Designing a nanobody against a Chlamydiota FeS cluster biogenesis domain

A protein surface built mostly from β-strands poses a mixed chemical problem. Its backbone amides and carbonyls need hydrogen-bond partners, its nonpolar side chains favor burial, and its charges are costly to remove from water. The site on this target, an FeS cluster biogenesis domain-containing protein from Chlamydiota, presented all three demands close together. The binder was a nanobody of 116 residues. All structures and effects on binding described here were computed, and none was tested by experiment.

Target sequence: MSITARAAKKYLDILQEDGKPGWGIRFEERMAGCSGFEYVLDFSEKAEENDEVFVSNGIEIHVEKNMVPRLLGSEIDYVDGLQGAGFKISNPNVRSSCGCGSSHNY

Starting nanobody: EVQLQASGGGLVQAGGSLRLSCAASRSISDFLVMGWYRQAPGKQRELVASISKIGLLNYPDSVKGRFAISRDNAENTVYLQMNSLKPEDTAVYYCNTRTRSGEQFWGQGTQVTVSS

This is the structural model for those sequences.
């Protein structure tokens, strides 16, 4: 699990604006579309007992242990372009979308 | 209870653009994910774009590069900019929010019609 330097800087700015200095980031999958999954990022004050913790560019990344095999090697990046500004996930374990075009499979 | 008001649909020629808006009745920072879905007649509702609380973007391949989701927390509004529209994008578009507990809220649909 990693976060790019530019994404880490952006996340630290968000934490400061929201009054959450020192918080980590929660990275998870939730069901979406036709039996596929989507990524979700959320604020995480502290790691939970069932979390694995990864540290990258000064950010703690909290991932529930049962999700680690599917998410391992993922990179959190930040994009800011004509198609919108926001975080983007690259996951080397993802092969293709399911037939609905809104989700991914492993 | 959360109310979502979707607007901005209409009739547009292929290659054109539309911007959809979804105003929420309470702070959008309370939701884990906000997004847009669409449903064409006889088809299942499908995700078009979503943005998480901290700004993670999701797009299916069918709209990637053409649609952009954004939000304005001060206005409690989520936007969908749709460019390079195709007749295949014709559908009713719904905005949706989800909480961390799994609760979902749906807006009324707004019709988007793309003519060739």
């Amino acid at each position: 699990m990693s976060i790019t330097a530019r994404a880490a800087k952006k996340y630290l700015d968000i934490l400061q604006e929201d009054g959450k200095p020192g918080w980590g980031i929660r990275f998870e999958e939730r069901m979406a579309g036709c039996s596929g999954f989507e990524y979700v990022l959320d604020f995480s004050e502290k790691a939970e007992e069932n979390d694995e913790v990864f540290v990258s560019n000064g950010i703690e990344i909290h991932v529930e242990k049962n999700m680690v095999p599917r998410l391992l090697g993922s990179e959190i990046d930040y994009v800011d372009g004509l198609q919108g500004a926001g975080f983007k996930i690259s996951n080397p374990n993802v092969r293709s979308s399911c037939g609905c075009g809104s989700s991914h499979n492993y | 209870e959360v109310q979502l008001q979707a607007s901005g649909g209409g009739l547009v020629q292929a290659g054109g653009s539309l911007r959809l808006s979804c105003a929420a009745s309470r702070s959008i920072s309370d939701f884990l994910v906000m997004g847009w879905y669409r449903q064409a007649p006889g088809k299942q509702r499908e995700l078009v774009a979503s943005i998480s609380k901290i700004g993670l973007l999701n797009y299916p391949d069918s709209v990637k590069g053409r649609f952009a989701i954004s939000r304005d927390n001060a206005e409690n509004t989520v936007y969908l900019q749709m460019n390079s529209l195709k007749p295949e994008d014709t559908a009713v578009y719904y905005c949706n929010t989800r909480t961390r507990s799994g609760e979902q809220f749906w807006g009324q649909g707004t019709q988007v019609t793309v003519s060739s």

Residues are numbered sequentially along each chain, without an antibody numbering scheme. Each variant was compared with the parent sequence, meaning the best design up to that point. Substitutions always refer to the nanobody.

In the starting model, the nanobody's CDR2 lay against two stretches of the target, Y39 to F43 and G86 to I89, with G55 and L57 of the loop pairing with the backbone of target F87. L32 and V33 of CDR1 rested on target V40, and arginines from CDR3 faced a patch of mixed charge.

S52I, in CDR2, ranked lower than the parent sequence. The serine had formed a hydrogen bond to the backbone of target L41, and with isoleucine the complex could not be modelled reliably. Isoleucine has no polar group to offer that backbone and adds branched bulk, either of which could explain the loss.

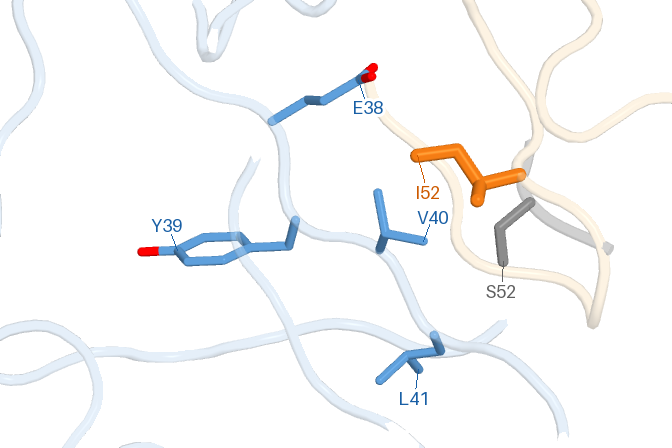
S52I beside target E38, Y39, V40 and L41, with the old side chain in gray, the new one in orange and target residues in blue. Each close-up shows one of several predicted models, with close polar atoms joined by dashes; the text goes by what most predictions agree on, which may be fewer bonds.

I54Y, also in CDR2, was predicted to be strongly deleterious. The isoleucine had nestled among target Y11, I25, L41, D42 and F43, whereas the tyrosine variant had no dependable placement. A long, rigid ring was probably too much for a space bounded by so many neighbors.

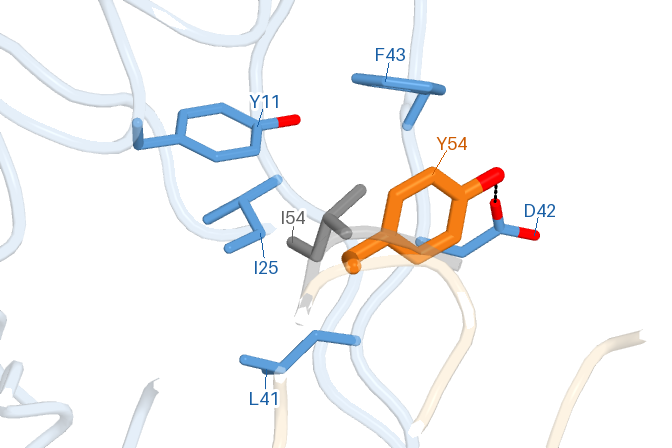
I54Y with target Y11, I25, L41, D42 and F43.

With L56F, the modelled interface deteriorated sharply. This CDR2 leucine had bridged both stretches of the target, touching Y39, V40 and L41 on one side and F87, K88 and I89 on the other. Phenylalanine left the binding geometry uncertain. It is hydrophobic too, so its greater size and flat shape were the likelier difficulty.

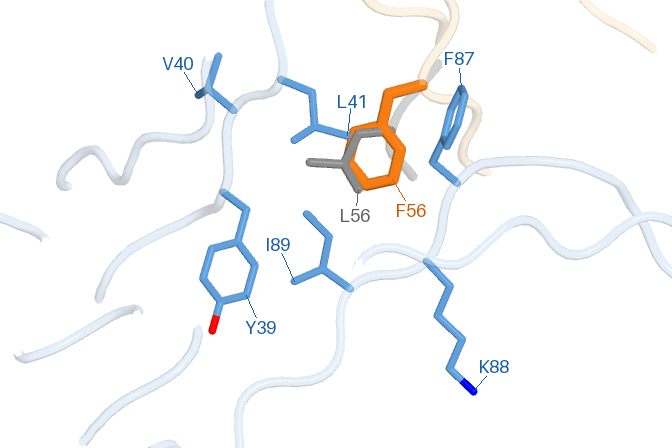
L56F among target Y39, V40, L41, F87, K88 and I89.

L56I underperformed in silico by a wide margin. Leucine's packing between target L41, F87 and their neighbors gave way to a model too uncertain to interpret. The two residues are isomers with nearly equal volume, so the result suggested sensitivity to how that volume was arranged.

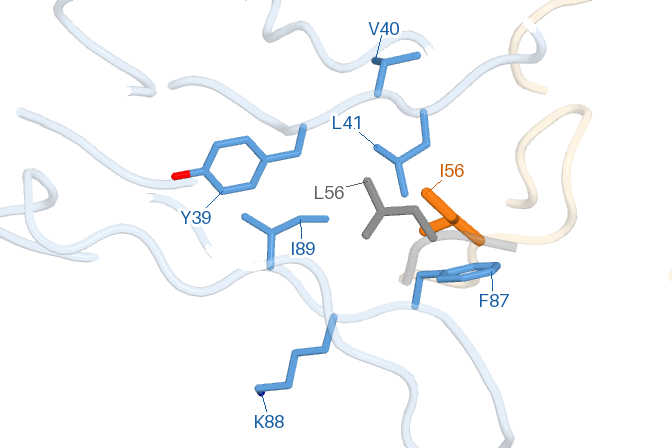
L56I with target Y39, V40, L41, F87, K88 and I89.

R100E, in CDR3, was predicted to be harmful. The arginine had formed salt bridges with target E28 and D42 and a backbone hydrogen bond with R30, although it also sat near the positive charges of target R26 and R30. The glutamate variant yielded no trustworthy arrangement. Reversing the charge might have suited the target's arginines, but repulsion from its acids apparently mattered more.

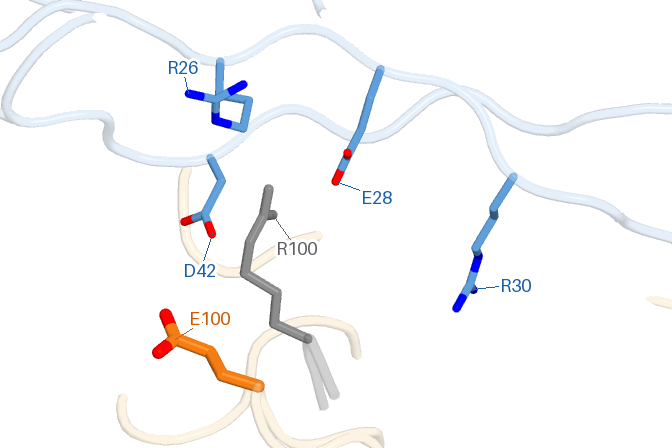
R100E near target R26, E28, R30 and D42.

L56V was predicted to be neutral, and the parent sequence was retained. Valine kept only target Y39 and L41 from leucine's set of partners. Other nanobody residues gained contacts, with S52 meeting target V40, I54 meeting F87 and N58 meeting E38, and these may have compensated. Valine branches at the β-carbon just as isoleucine does, so branching alone could not explain L56I. Perhaps the shorter chain avoided a clash.

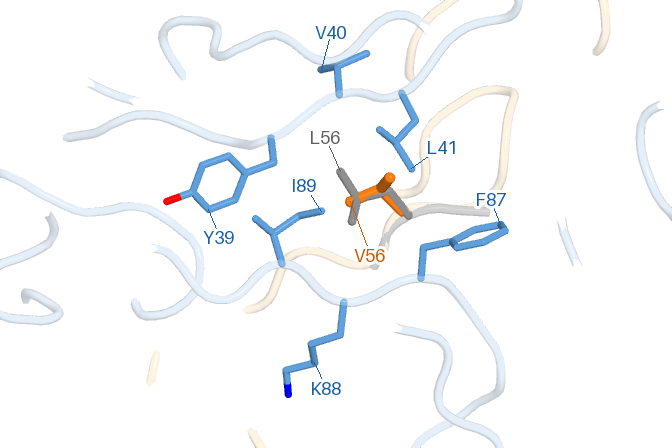
L56V with target Y39, V40, L41, F87, K88 and I89.

S52A ranked below the parent sequence. It removed the hydroxyl that had bonded to the backbone of target L41, and no well-defined complex emerged. Because alanine is smaller than serine, crowding was an unlikely cause. Taken with S52I, this pointed to a need for a hydrogen-bonding side chain.

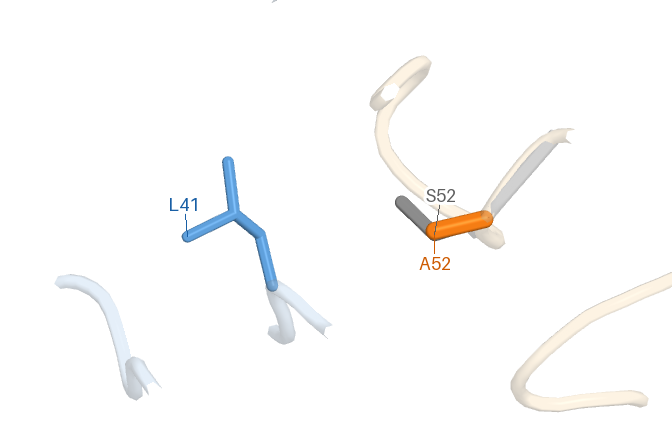
S52A next to target L41.

I54T outperformed the parent sequence in silico and replaced it. Threonine gave up isoleucine's contact with target I25, kept those with Y11, L41, D42 and F43, and added a hydrogen bond to the L41 backbone. Elsewhere, nanobody Y59 gained contact with target Q83, while L56 lost V40 and K88. Threonine is branched like isoleucine but carries a hydroxyl, so it plausibly satisfied a backbone group while preserving most of the packing. A site that looked hydrophobic could still reward a well-placed polar atom.

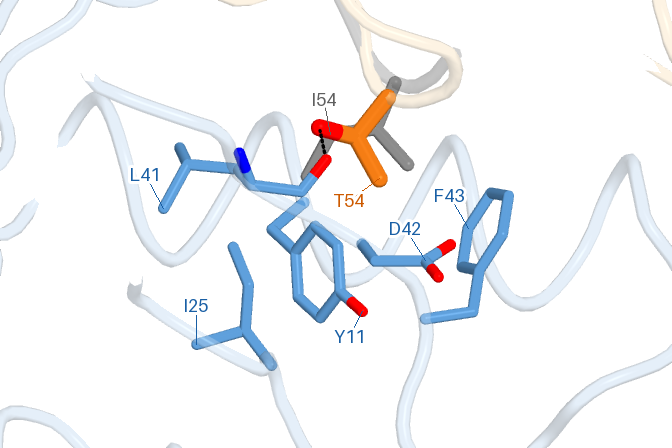
I54T among target Y11, I25, L41, D42 and F43.

N58M, in CDR2, ranked far lower than the new parent sequence. The asparagine had rested against target E38 and formed a hydrogen bond to the backbone of Y39. With methionine, the nanobody's position was unresolved. A thioether is a poor stand-in for an amide, so the lost bond may have contributed, with nothing evident to make up for it.

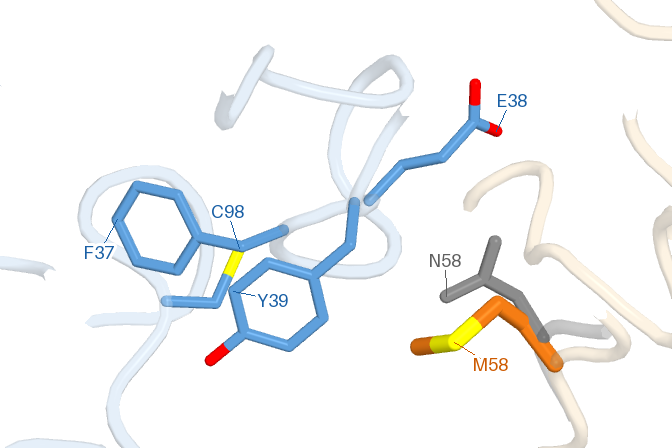
N58M near target F37, E38, Y39 and C98.

The modelled interface also deteriorated greatly with N58Y. The asparagine's contacts with target E38 and Y39 again gave way to an unreliable model. Tyrosine can form hydrogen bonds, but its hydroxyl lies much farther from the main chain and probably could not serve the same partner. Neither result established that position 58 had to be asparagine in every context.

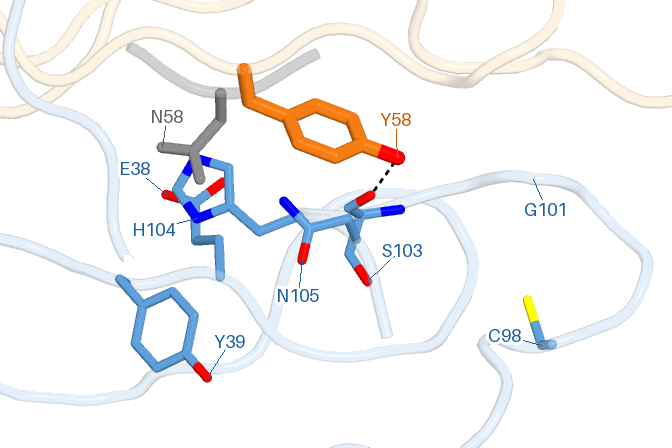
N58Y with target E38, Y39, C98, G101, S103, H104 and N105.

K53R, in CDR2, was predicted to be beneficial and was carried forward alongside I54T. The lysine had formed a salt bridge with target D42 in the starting model, but in the current parent sequence it only lay against F43. Arginine kept that packing and restored the salt bridge, while nanobody T54 lost contact with target Y11. The longer reach and broad guanidinium group of arginine probably made the carboxylate easier to engage.

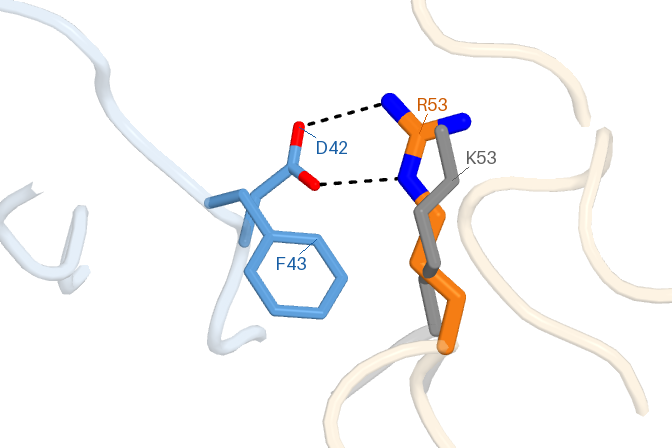
K53R beside target D42 and F43.

The combination of S52N, N58F and G102P was predicted to be very harmful. N52 preserved the hydrogen bond to the target L41 backbone. F58 exchanged the asparagine's partners, E38 and Y39, for the target loop residues C100, G101 and S102. In CDR3, where the glycine had made no consistent contact, P102 only grazed target R30. The nanobody also lost the packing of L32 on target R30 and of V33 on V40, as well as a hydrogen bond from S50 to target E38. Proline may have constrained CDR3 unfavorably, but no single substitution could be blamed.

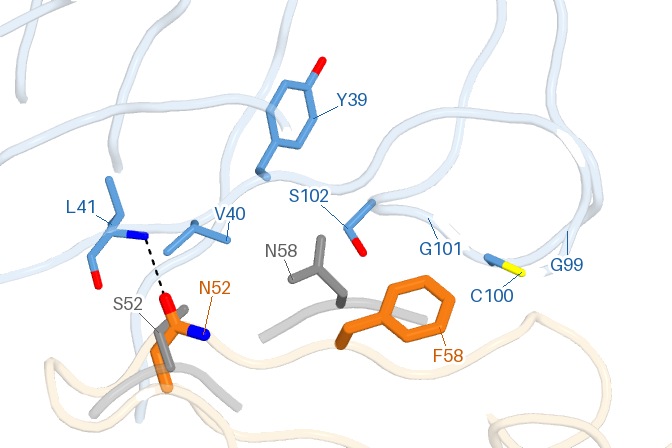
N58F and S52N with target Y39, V40, L41 and the stretch from G99 to S102.

R98Y, in CDR3, badly underperformed in silico. The arginine had formed a salt bridge with target E38, despite the like charge of nearby R30, whereas tyrosine found no lasting partner. The nanobody shifted, separating its V33 from target V40 and breaking the hydrogen bonds from S50 to target E38 and from N58 to target Y39. The salt bridge thus seemed to help hold the binder in position.

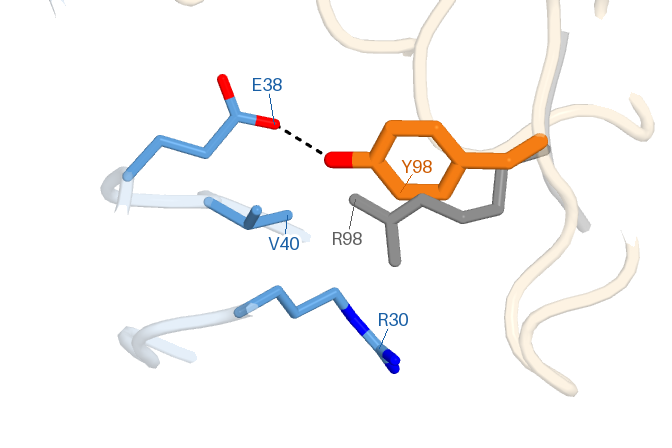
R98Y with target R30, E38 and V40.

Together, T54V, G55D and L56D ranked far below the parent sequence. T54 had bonded to the target L41 backbone, G55 had paired with the F87 backbone, and L56 had touched Y39, L41, F87 and I89. The variant could not be placed with confidence. Valine removed a hydroxyl, and the aspartates brought charge to a largely nonpolar region where shedding water would be costly. These were plausible causes, but their shares could not be separated.

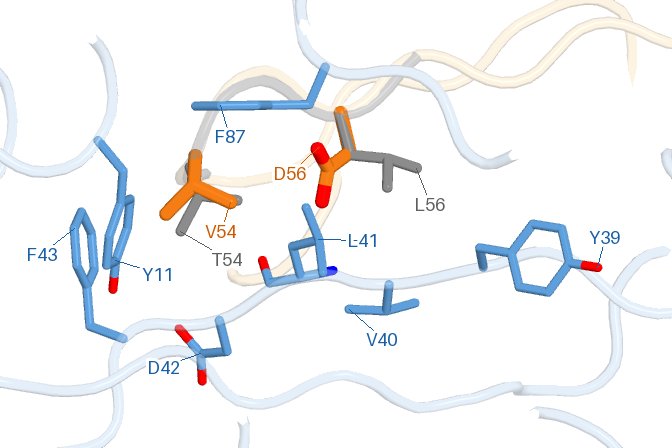
L56D and T54V, laid onto the parent's pose, with target Y11, Y39, V40, L41, D42, F43 and F87.

A variant carrying T54S, G55Y and R100Q was predicted to be highly deleterious. S54 kept threonine's hydrogen bond and packing partners. Y55 retained the backbone pairing with target F87 and added packing against F87 and the helix residue I14. Q100 made a backbone hydrogen bond with target R30 but lacked the salt bridges to E28 and D42. The binder moved, bringing its L47 onto target S102 and L57 onto A85, while V33, S50 and N58 lost their links to target V40, E38 and Y39, respectively. Losing the charge at position 100 was a reasonable suspect, given R100E, although this variant did not isolate it.

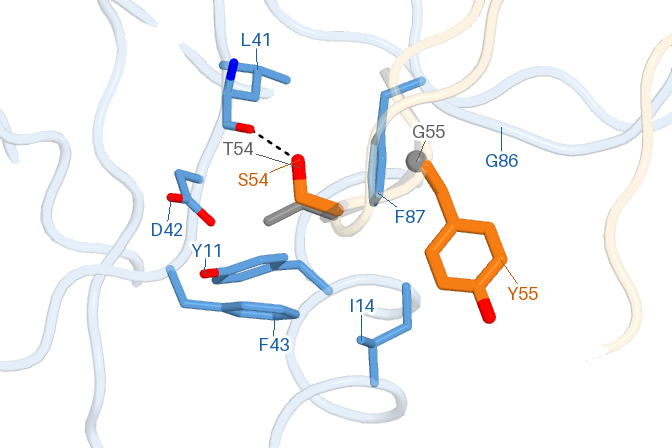
T54S and G55Y with target Y11, I14, L41, D42, F43, G86 and F87.

With S52N, G55W and N58F, the modelled interface improved, and this variant became the parent sequence. N52 maintained the hydrogen bond to target L41. W55 kept glycine's backbone pairing with target F87 and packed against I14 and F87, a nonpolar surface well suited to an indole ring. F58 left target E38 and Y39 for S102, which nanobody L47 also reached. The contacts of nanobody V33 with target V40 and of S50 with E38 disappeared, so these were evidently not essential.

S52N and N58F had also appeared in the much poorer variant containing G102P. The difference could therefore reflect adding the tryptophan, omitting the proline, or both. Tyrosine at position 55 had reached the same target residues in another losing combination, a reminder that favorable local contacts did not settle the outcome.

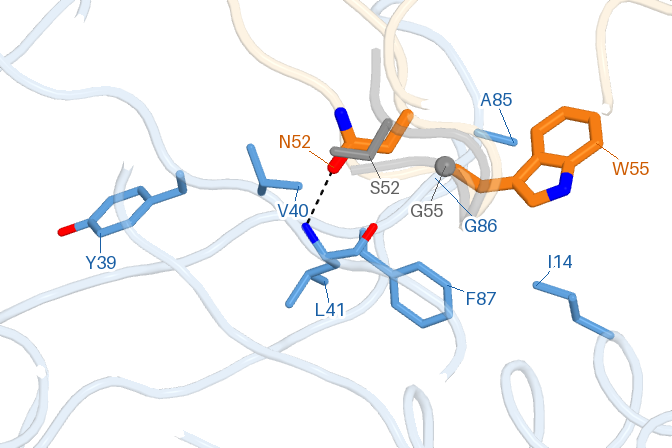
G55W and S52N with target I14, Y39, V40, L41, A85, G86 and F87.

This was the best design overall. It carried S52N, K53R, I54T, G55W and N58F, all in CDR2, ranked far higher than the starting nanobody, and had a confidently predicted interface.

Final nanobody: EVQLQASGGGLVQAGGSLRLSCAASRSISDFLVMGWYRQAPGKQRELVASINRTWLLFYPDSVKGRFAISRDNAENTVYLQMNSLKPEDTAVYYCNTRTRSGEQFWGQGTQVTVSS

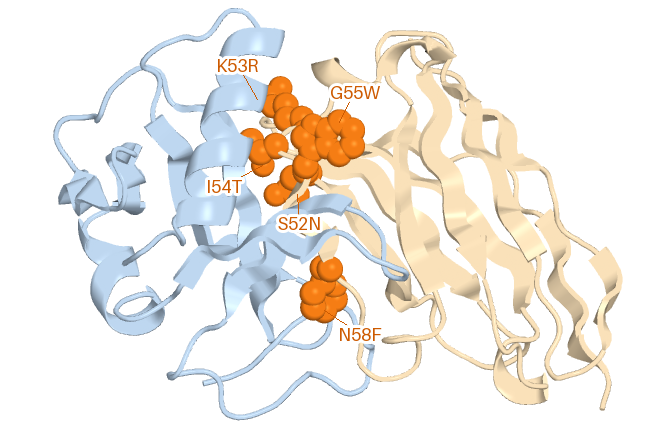
The whole final complex, with the target in pale blue, the nanobody in pale orange and side chains that differ from the start as orange spheres.

For this target, the predictions favored a CDR2 that satisfied the backbone at target L41 and F87 while filling the nonpolar space around them. On the nanobody, that meant a compact hydrogen-bonding residue at 52, threonine at 54, and backbone pairing through 55 and 57. Leucine suited position 56, with valine tolerated. Tryptophan at 55 and phenylalanine at 58 were supported only as part of a combination with N52. Arginines at 53, 98 and 100 matched the target's acids D42, E38 and E28, even with target arginines nearby.

The predictions argued against nonpolar residues at 52, tyrosine at 54, phenylalanine or isoleucine at 56, methionine or tyrosine alone at 58, and giving up the positive charge at 98 or 100. Aspartates at 55 and 56 and proline at 102 also warranted caution, although they were tested only alongside other substitutions.